The target is a CBM6 domain-containing protein from Actinomycetes.

Target sequence: MYRRHTPPTTPPGGGRDAYAAIQAESYDEQAGTAKETTTDTGGGQDLTTIGNGDWALYRGVDFGTAGPATQFRGRVAGGAAGGVSGLVEVRLDSRTSAPVGSFAVASTGGWQSWKTVPANITGVTGKHDVYLTFTSGQPADYVNLNWFDFGH

Starting nanobody, numbered sequentially along the chain: QVQLVETGGGLVQTGGSLRLSCKASGREFKIYYMGWFRQAPGKERDFVAKINFHGDTTTYADSVKGRFTISRDNASNMVYLLMNNLKPEDTAVYYCAAITRTDVTDVTPDDVAYWGQGTQVTVSS

Structure prediction before any mutation:
Amino acid sequence: MYRRHTPPTTPPGGGRDAYAAIQAESYDEQAGTAKETTTDTGGGQDLTTIGNGDWALYRGVDFGTAGPATQFRGRVAGGAAGGVSGLVEVRLDSRTSAPVGSFAVASTGGWQSWKTVPANITGVTGKHDVYLTFTSGQPADYVNLNWFDFGH
Amino acid sequence: QVQLVETGGGLVQTGGSLRLSCKASGREFKIYYMGWFRQAPGKERDFVAKINFHGDTTTYADSVKGRFTISRDNASNMVYLLMNNLKPEDTAVYYCAAITRTDVTDVTPDDVAYWGQGTQVTVSS
């Protein structure tokens, strides 16, 4: 991943294919997260330390025009204590737009115990900036995210 | 932006135990691996132990393995080092550290973003 904030000029977001895996650590902007080496299939890094109010931005995600994306999948792990859970929410173009879809995450048995979780989304076409936003009713971190993608 | 303050040092007999505490202040404690280093008189500052973001993976220098235990409490922004079966060679100033590298087993002082001021541990014969 190479999409950290750099000097005042923002690199053009874009070229991300909604229907291919988008690496979580490839964000353009974020709040509250950290990167770490993942033991998930394929190696690389995951996004961790994710708790309530955190977010990550992926600019220029191309959903195409042939038909709407209606599915979202996240590759997640969680090792938080029992009773700790939260949402992964997908928002377009703004952190404050209504989510187009979400899924809940509770413990998966460990911070490197990876599962792929699907969600329905309202149909999405065209190019959008994608915000993943994270919401929990508990103060603890609850999820690691390795990658996500969309589908029909 | 993280300030670290160690407590719990002191004089202890060989075979004794001490628990060091490190209070972190600042907004981003959770995004660091945390660790302890120590510096004996006339020696380099040496790695002792580290703990990952969530506290579920710990790493120890060979010289302390089995005797020392690092832990963290992210709710209270605390890091601990429980030191059992202390030996005279454990005598040193112990430093709490916020560590930036997550991809190596053995960290060096260059991998540390923030240091505490240190607490003296003296183990007498």

Every structure and every change in binding described here comes from computation, not from measurement.

## Mutant 1: F53M

F53M is predicted to make the nanobody a less potent binder than the starting design. In the binder's CDR2 loop, F53 rests against target A34, T48 and T49. With methionine there, the model cannot settle on how the proteins meet. Both side chains are hydrophobic, so the ring's broad, rigid shape may be what this patch favors. The starting sequence remains the working design.

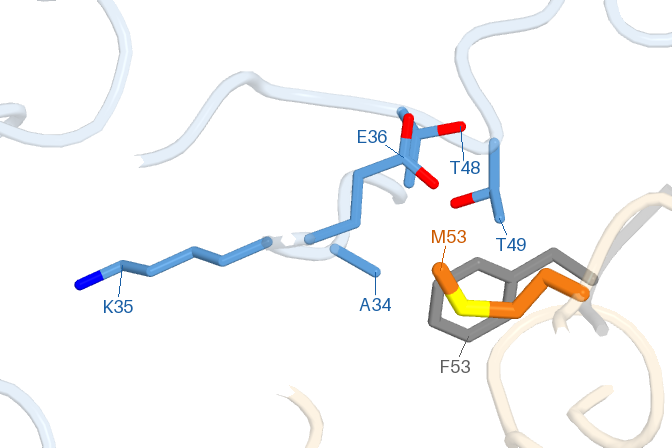
F53M beside target A34, E36, T48 and T49, with the old side chain in gray, the new one in orange and target residues in blue. Dashes in these pictures mark polar contacts in a single prediction; the discussion ignores those that don't recur across predictions.

## Mutant 2: Y33V and T102R

Together, Y33V and T102R appear unfavorable to predicted binding. The binder's Y33, in CDR1, only grazes target E36, while its T102, in CDR3, brushes target K35 and E36. The mutant has no reliable placement. Valine may be too short to reach, or arginine may sit badly near the positive target K35, but the pair cannot separate these effects.

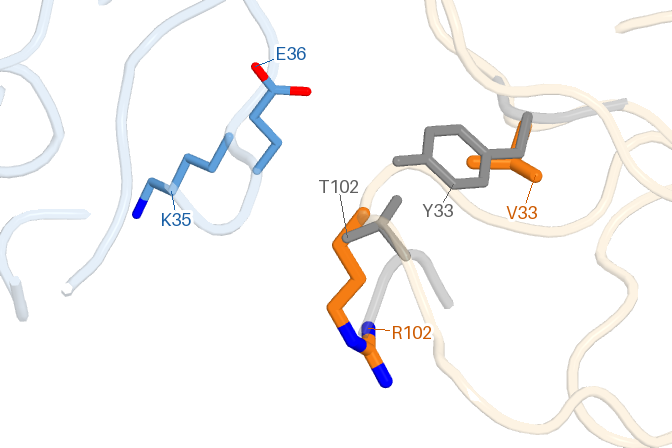
Y33V and T102R laid onto the earlier design's pose, near target K35 and E36.

## Mutant 3: K30R and I31H

For K30R with I31H, the computed verdict is a greatly improved binder. Both substitutions lie in CDR1. K30 hydrogen-bonds to the backbone of target T49, packs against target T49 and D141, and forms salt bridges with target D54 and D141. Arginine keeps only the backbone bond and the D141 bridge. Next door, I31 merely skims the surface, whereas histidine hydrogen-bonds to the backbone of target G32 and nestles against target G32 and T49.

The binder also shifts, bringing new hydrogen bonds from its Y33 to target E36 and from its H54 to target D141. A ring that can both pack and hydrogen-bond plausibly suits these target loops, though neither substitution can be credited alone. Both enter the working design.

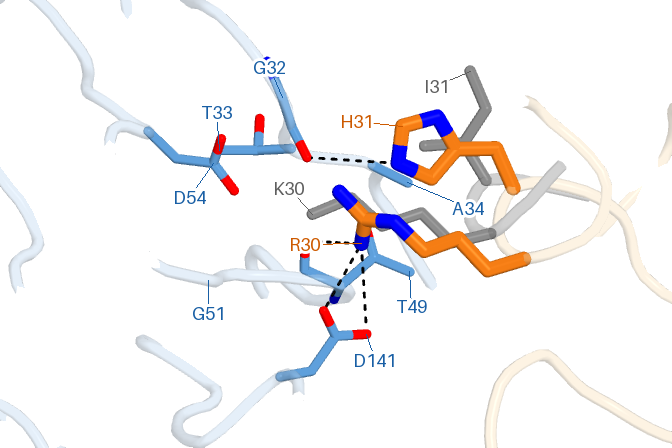
K30R and I31H with target G32, T49, D54 and D141.

## Mutant 4: Y33R

With Y33R, the nanobody is expected to bind much more weakly than the working design. Tyrosine's hydrogen bond to target E36 gives way to one from arginine to the backbone of target K35. The pose moves, and binder D103 now packs against target E36 and hydrogen-bonds to target T37, apparently without making up the loss. Putting a positive charge near a glutamate does not guarantee a salt bridge.

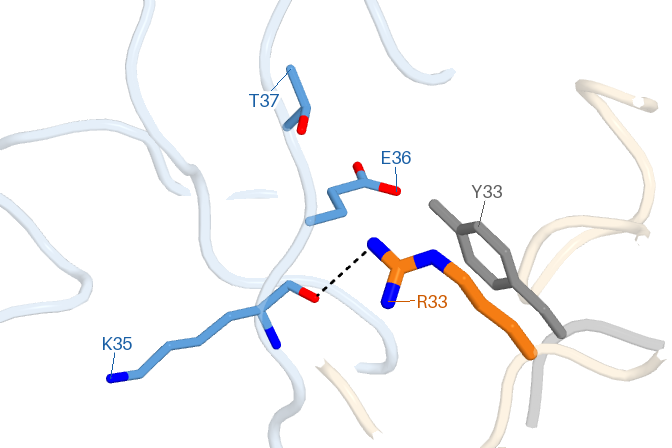
Y33R with target K35, E36 and T37.

## Mutant 5: Y33H and T102S

Y33H with T102S is a large predicted step back from the working design. Beforehand, binder Y33 hydrogen-bonds to target E36, and T102 lightly touches target K35, E36 and T37. Afterward, no dependable complex emerges. Histidine may fall short of where tyrosine holds its hydroxyl, and serine lacks threonine's methyl group. Either could matter.

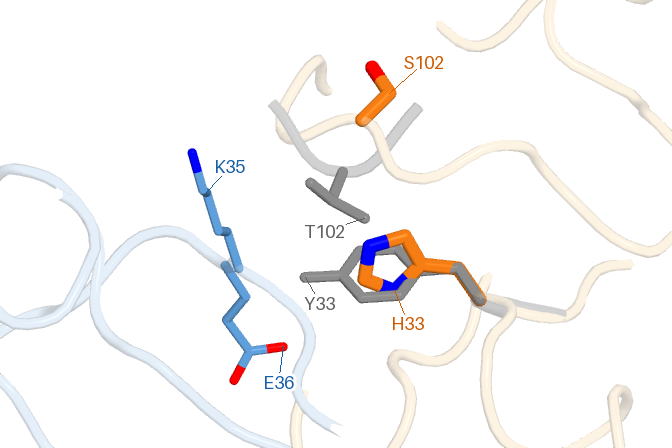
Y33H and T102S laid onto the earlier design's pose, beside target K35 and E36.

## Mutant 6: Y33F and F53L

By the model's reckoning, Y33F with F53L gives a far weaker binder than the working design. Y33F removes the hydroxyl that bonds to target E36, and F53L removes the ring lying across target A34, E36, T48 and T49. The new contacts are uncertain, but both substitutions alter residues that meet the same glutamate, and they may share the cost.

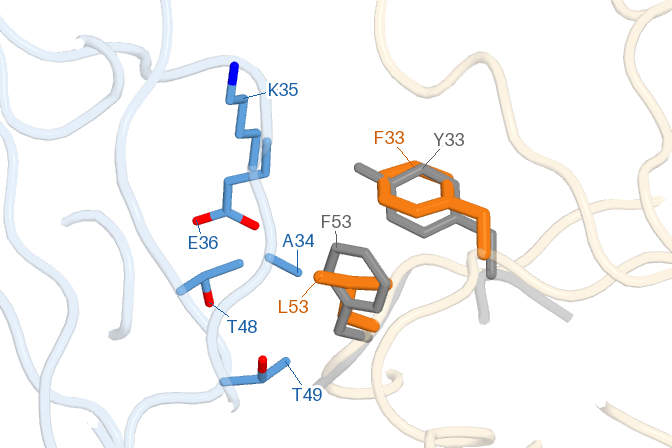
Y33F and F53L with target A34, E36, T48 and T49.

## Mutant 7: N52Y

N52Y is predicted to leave the binder far less potent than the working design. In CDR2, N52 makes only glancing contact with target E36, and the tyrosine mutant cannot be placed with confidence. Crowding is a reasonable guess, since a lightly engaged residue need not have room around it for a large ring.

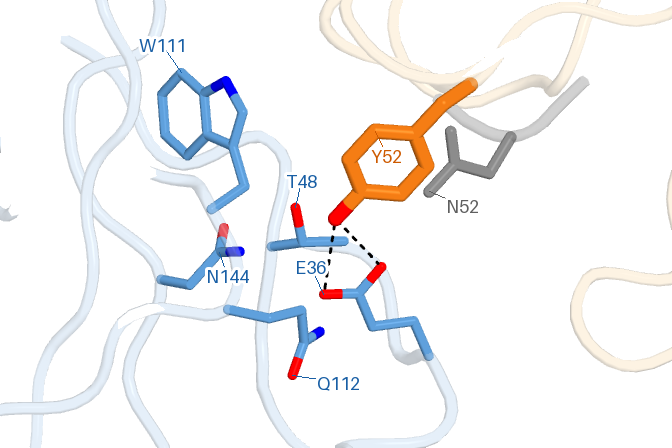
N52Y with target E36, T48, W111, Q112 and N144.

## Mutant 8: R30K and H54Y

Placed in the working design, R30K and H54Y look strongly unfavorable to modelled binding. Binder R30 holds the target's T49 backbone and D141, while binder H54, in CDR2, packs against target W111 and D141 and hydrogen-bonds to the latter. The mutant's pose is unresolved. Lysine made good contacts in the starting design, which casts suspicion on the bulkier tyrosine, but that was before the binder shifted.

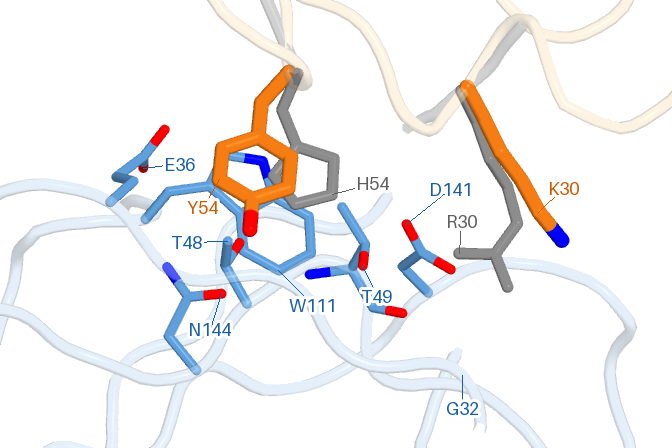
R30K and H54Y laid onto the earlier design's pose, with target T49, W111 and D141.

## Mutant 9: N52S and D103G

The computed verdict on N52S with D103G is a severely impaired binder. Binder N52 just reaches target E36, and D103, in CDR3, just reaches target T37. Neither replacement keeps a lasting contact. Such faint contacts do not explain so large a loss, though glycine might loosen CDR3 or serine might support CDR2 less well.

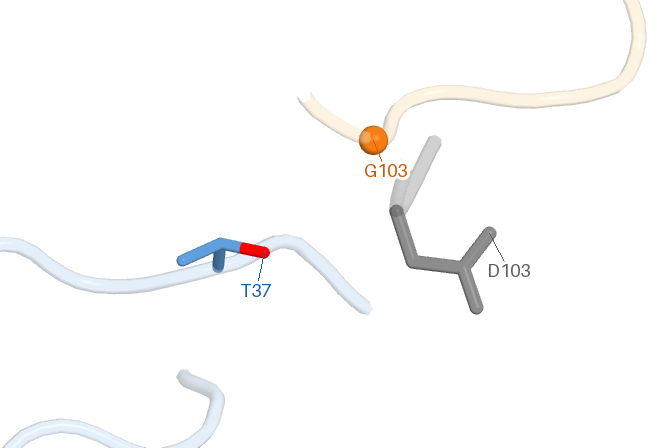
D103G beside target T37.

## Mutant 10: R30P and D56L

With R30P and D56L, expected binding is much weaker than in the working design. Binder R30 bonds to the backbone of target T49 and pairs with target D141, while D56, in CDR2, leans on target W111. No trustworthy pose remains. Proline can supply neither of arginine's interactions and may distort CDR1, although the leucine could also contribute.

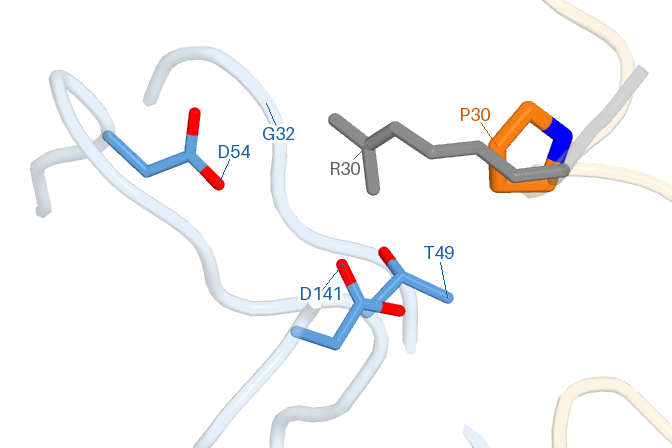
R30P with target G32, T49, D54 and D141.

## Mutant 11: H54R

H54R marks a steep predicted decline from the working design. Histidine fits against target W111 and hydrogen-bonds to target D141, whereas arginine yields no convincing complex. Its charge should complement the aspartate, so its length or shape is the likelier problem.

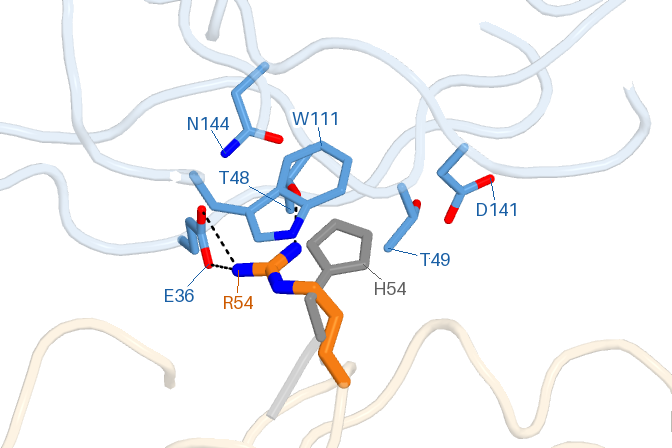
H54R with target T48, T49, W111 and D141.

## Mutant 12: Y33H and F53Y

The model rates Y33H with F53Y a far weaker binder than the working design. The original residues supply the hydrogen bond to target E36 and the packing over target A34, E36, T48 and T49. What replaces those contacts is unclear. Y33H has now appeared with different partners and similar losses, which suggests it contributes, but the extra hydroxyl at binder position 53 could also be hard to bury.

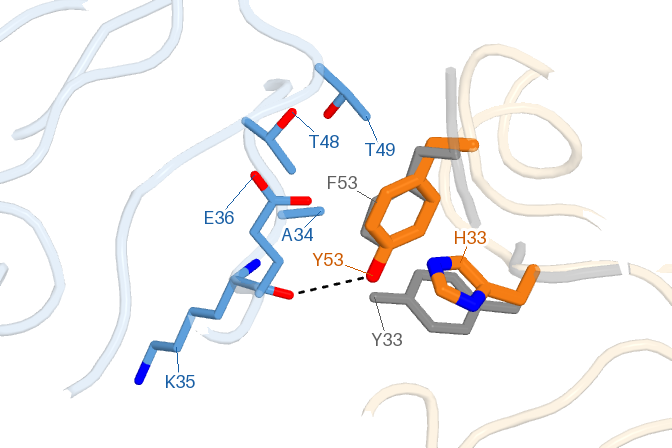
Y33H and F53Y with target A34, E36, T48 and T49.

## Mutant 13: H54N

H54N may make the binder less potent than the working design, according to the prediction. Asparagine still lies against target W111, but it hydrogen-bonds to target T48 and gives up histidine's hold on target D141. The loss is smaller than with arginine, perhaps because a compact, neutral, polar side chain is a closer stand-in.

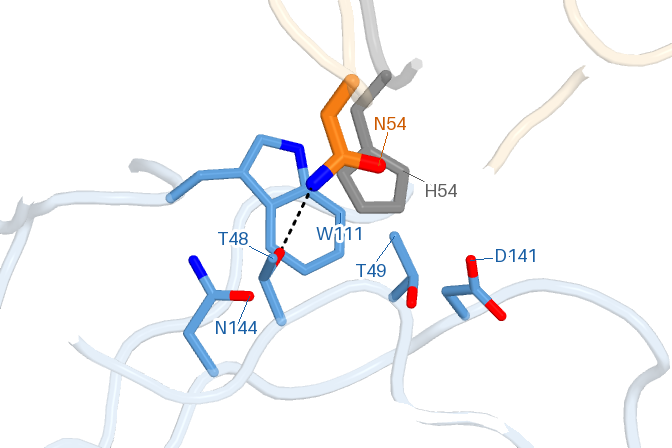
H54N with target T48, W111 and D141.

## Mutant 14: H54D

H54D seems highly unfavorable to the working design's computed binding. Where histidine meets target W111 and D141, aspartate leaves the model without a credible arrangement. Aspartate is about the size of asparagine, so the heavier loss points to charge, probably repulsion from target D141.

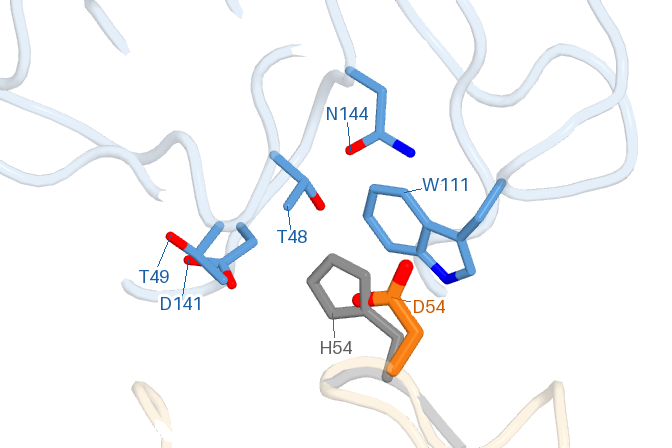
H54D laid onto the earlier design's pose, near target T48, W111 and D141.

## Mutant 15: R27L

For R27L, the predicted verdict is an improved binder. Neither arginine nor leucine at this CDR1 position keeps in contact with the target. Elsewhere, binder H54 gains packing against target T49, and binder T102 forms a backbone-to-backbone hydrogen bond with target T37. The effect looks indirect, perhaps arising from how CDR1 settles. R27L joins the working design.

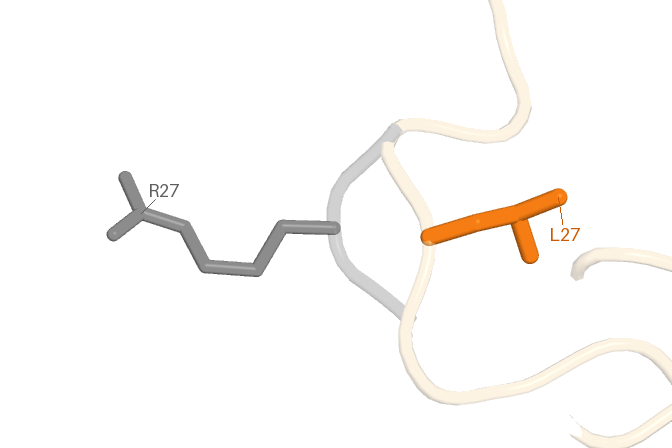
R27L, with the old binder laid onto the new pose and no target residue close enough to draw.

## Mutant 16: D106F

With D106F, the nanobody is expected to bind about as strongly as the working design. Neither side chain at this CDR3 position steadily engages the target. Binder H54 loses its packing against target T49, and binder T102 its backbone-to-backbone bond with target T37, so those contacts may not fully explain the gain from R27L. D106F is not carried forward.

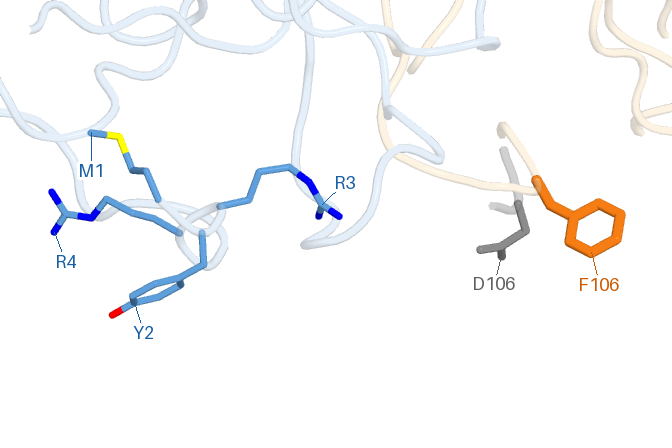
D106F with target M1, Y2, R3 and R4.

## The final design

The best design carries R27L, K30R and I31H. It is predicted to bind far better than the starting nanobody, with moderate confidence in the modelled interface.

Final sequence: QVQLVETGGGLVQTGGSLRLSCKASGLEFRHYYMGWFRQAPGKERDFVAKINFHGDTTTYADSVKGRFTISRDNASNMVYLLMNNLKPEDTAVYYCAAITRTDVTDVTPDDVAYWGQGTQVTVSS

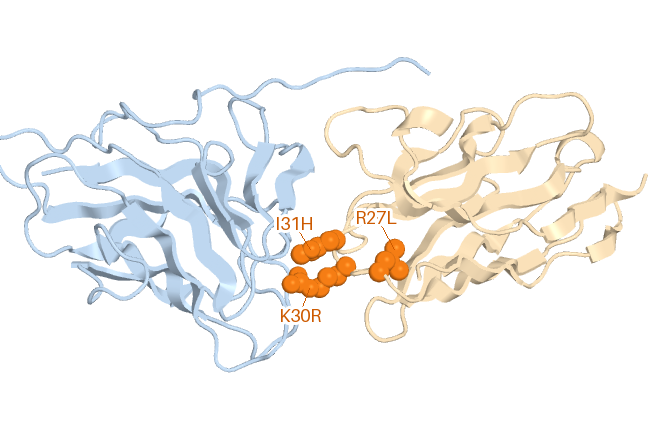
The final complex, with the target in pale blue, the binder in pale orange and the side chains that differ from the start as orange spheres.

## What this target wants

In the binder's CDR1, the predictions favor arginine at 30 together with histidine at 31, combining a salt bridge to target D141 with hydrogen bonds to the target backbone at T49 and G32. They also favor tyrosine at 33, whose hydroxyl reaches target E36, and leucine over arginine at 27, outside the contact surface.

In CDR2, they favor phenylalanine at 53 to cover target A34, E36, T48 and T49, and histidine at 54 to engage both target W111 and D141. Supporting contacts in the final model come from binder N52, hydrogen-bonded to target E36, binder D56, against target W111, and binder T102, bonded along the target strand from K35 to T37.

Single substitutions argue against arginine at binder position 33, tyrosine at 52, methionine at 53, and a charged residue or, less severely, asparagine at 54. Proline at 30 and glycine at 103 are suspect too, though each was tried only in a pair. Above all, the predictions favor side chains whose shape fits around the target's acidic residues, and opposite charge alone does not appear to be enough.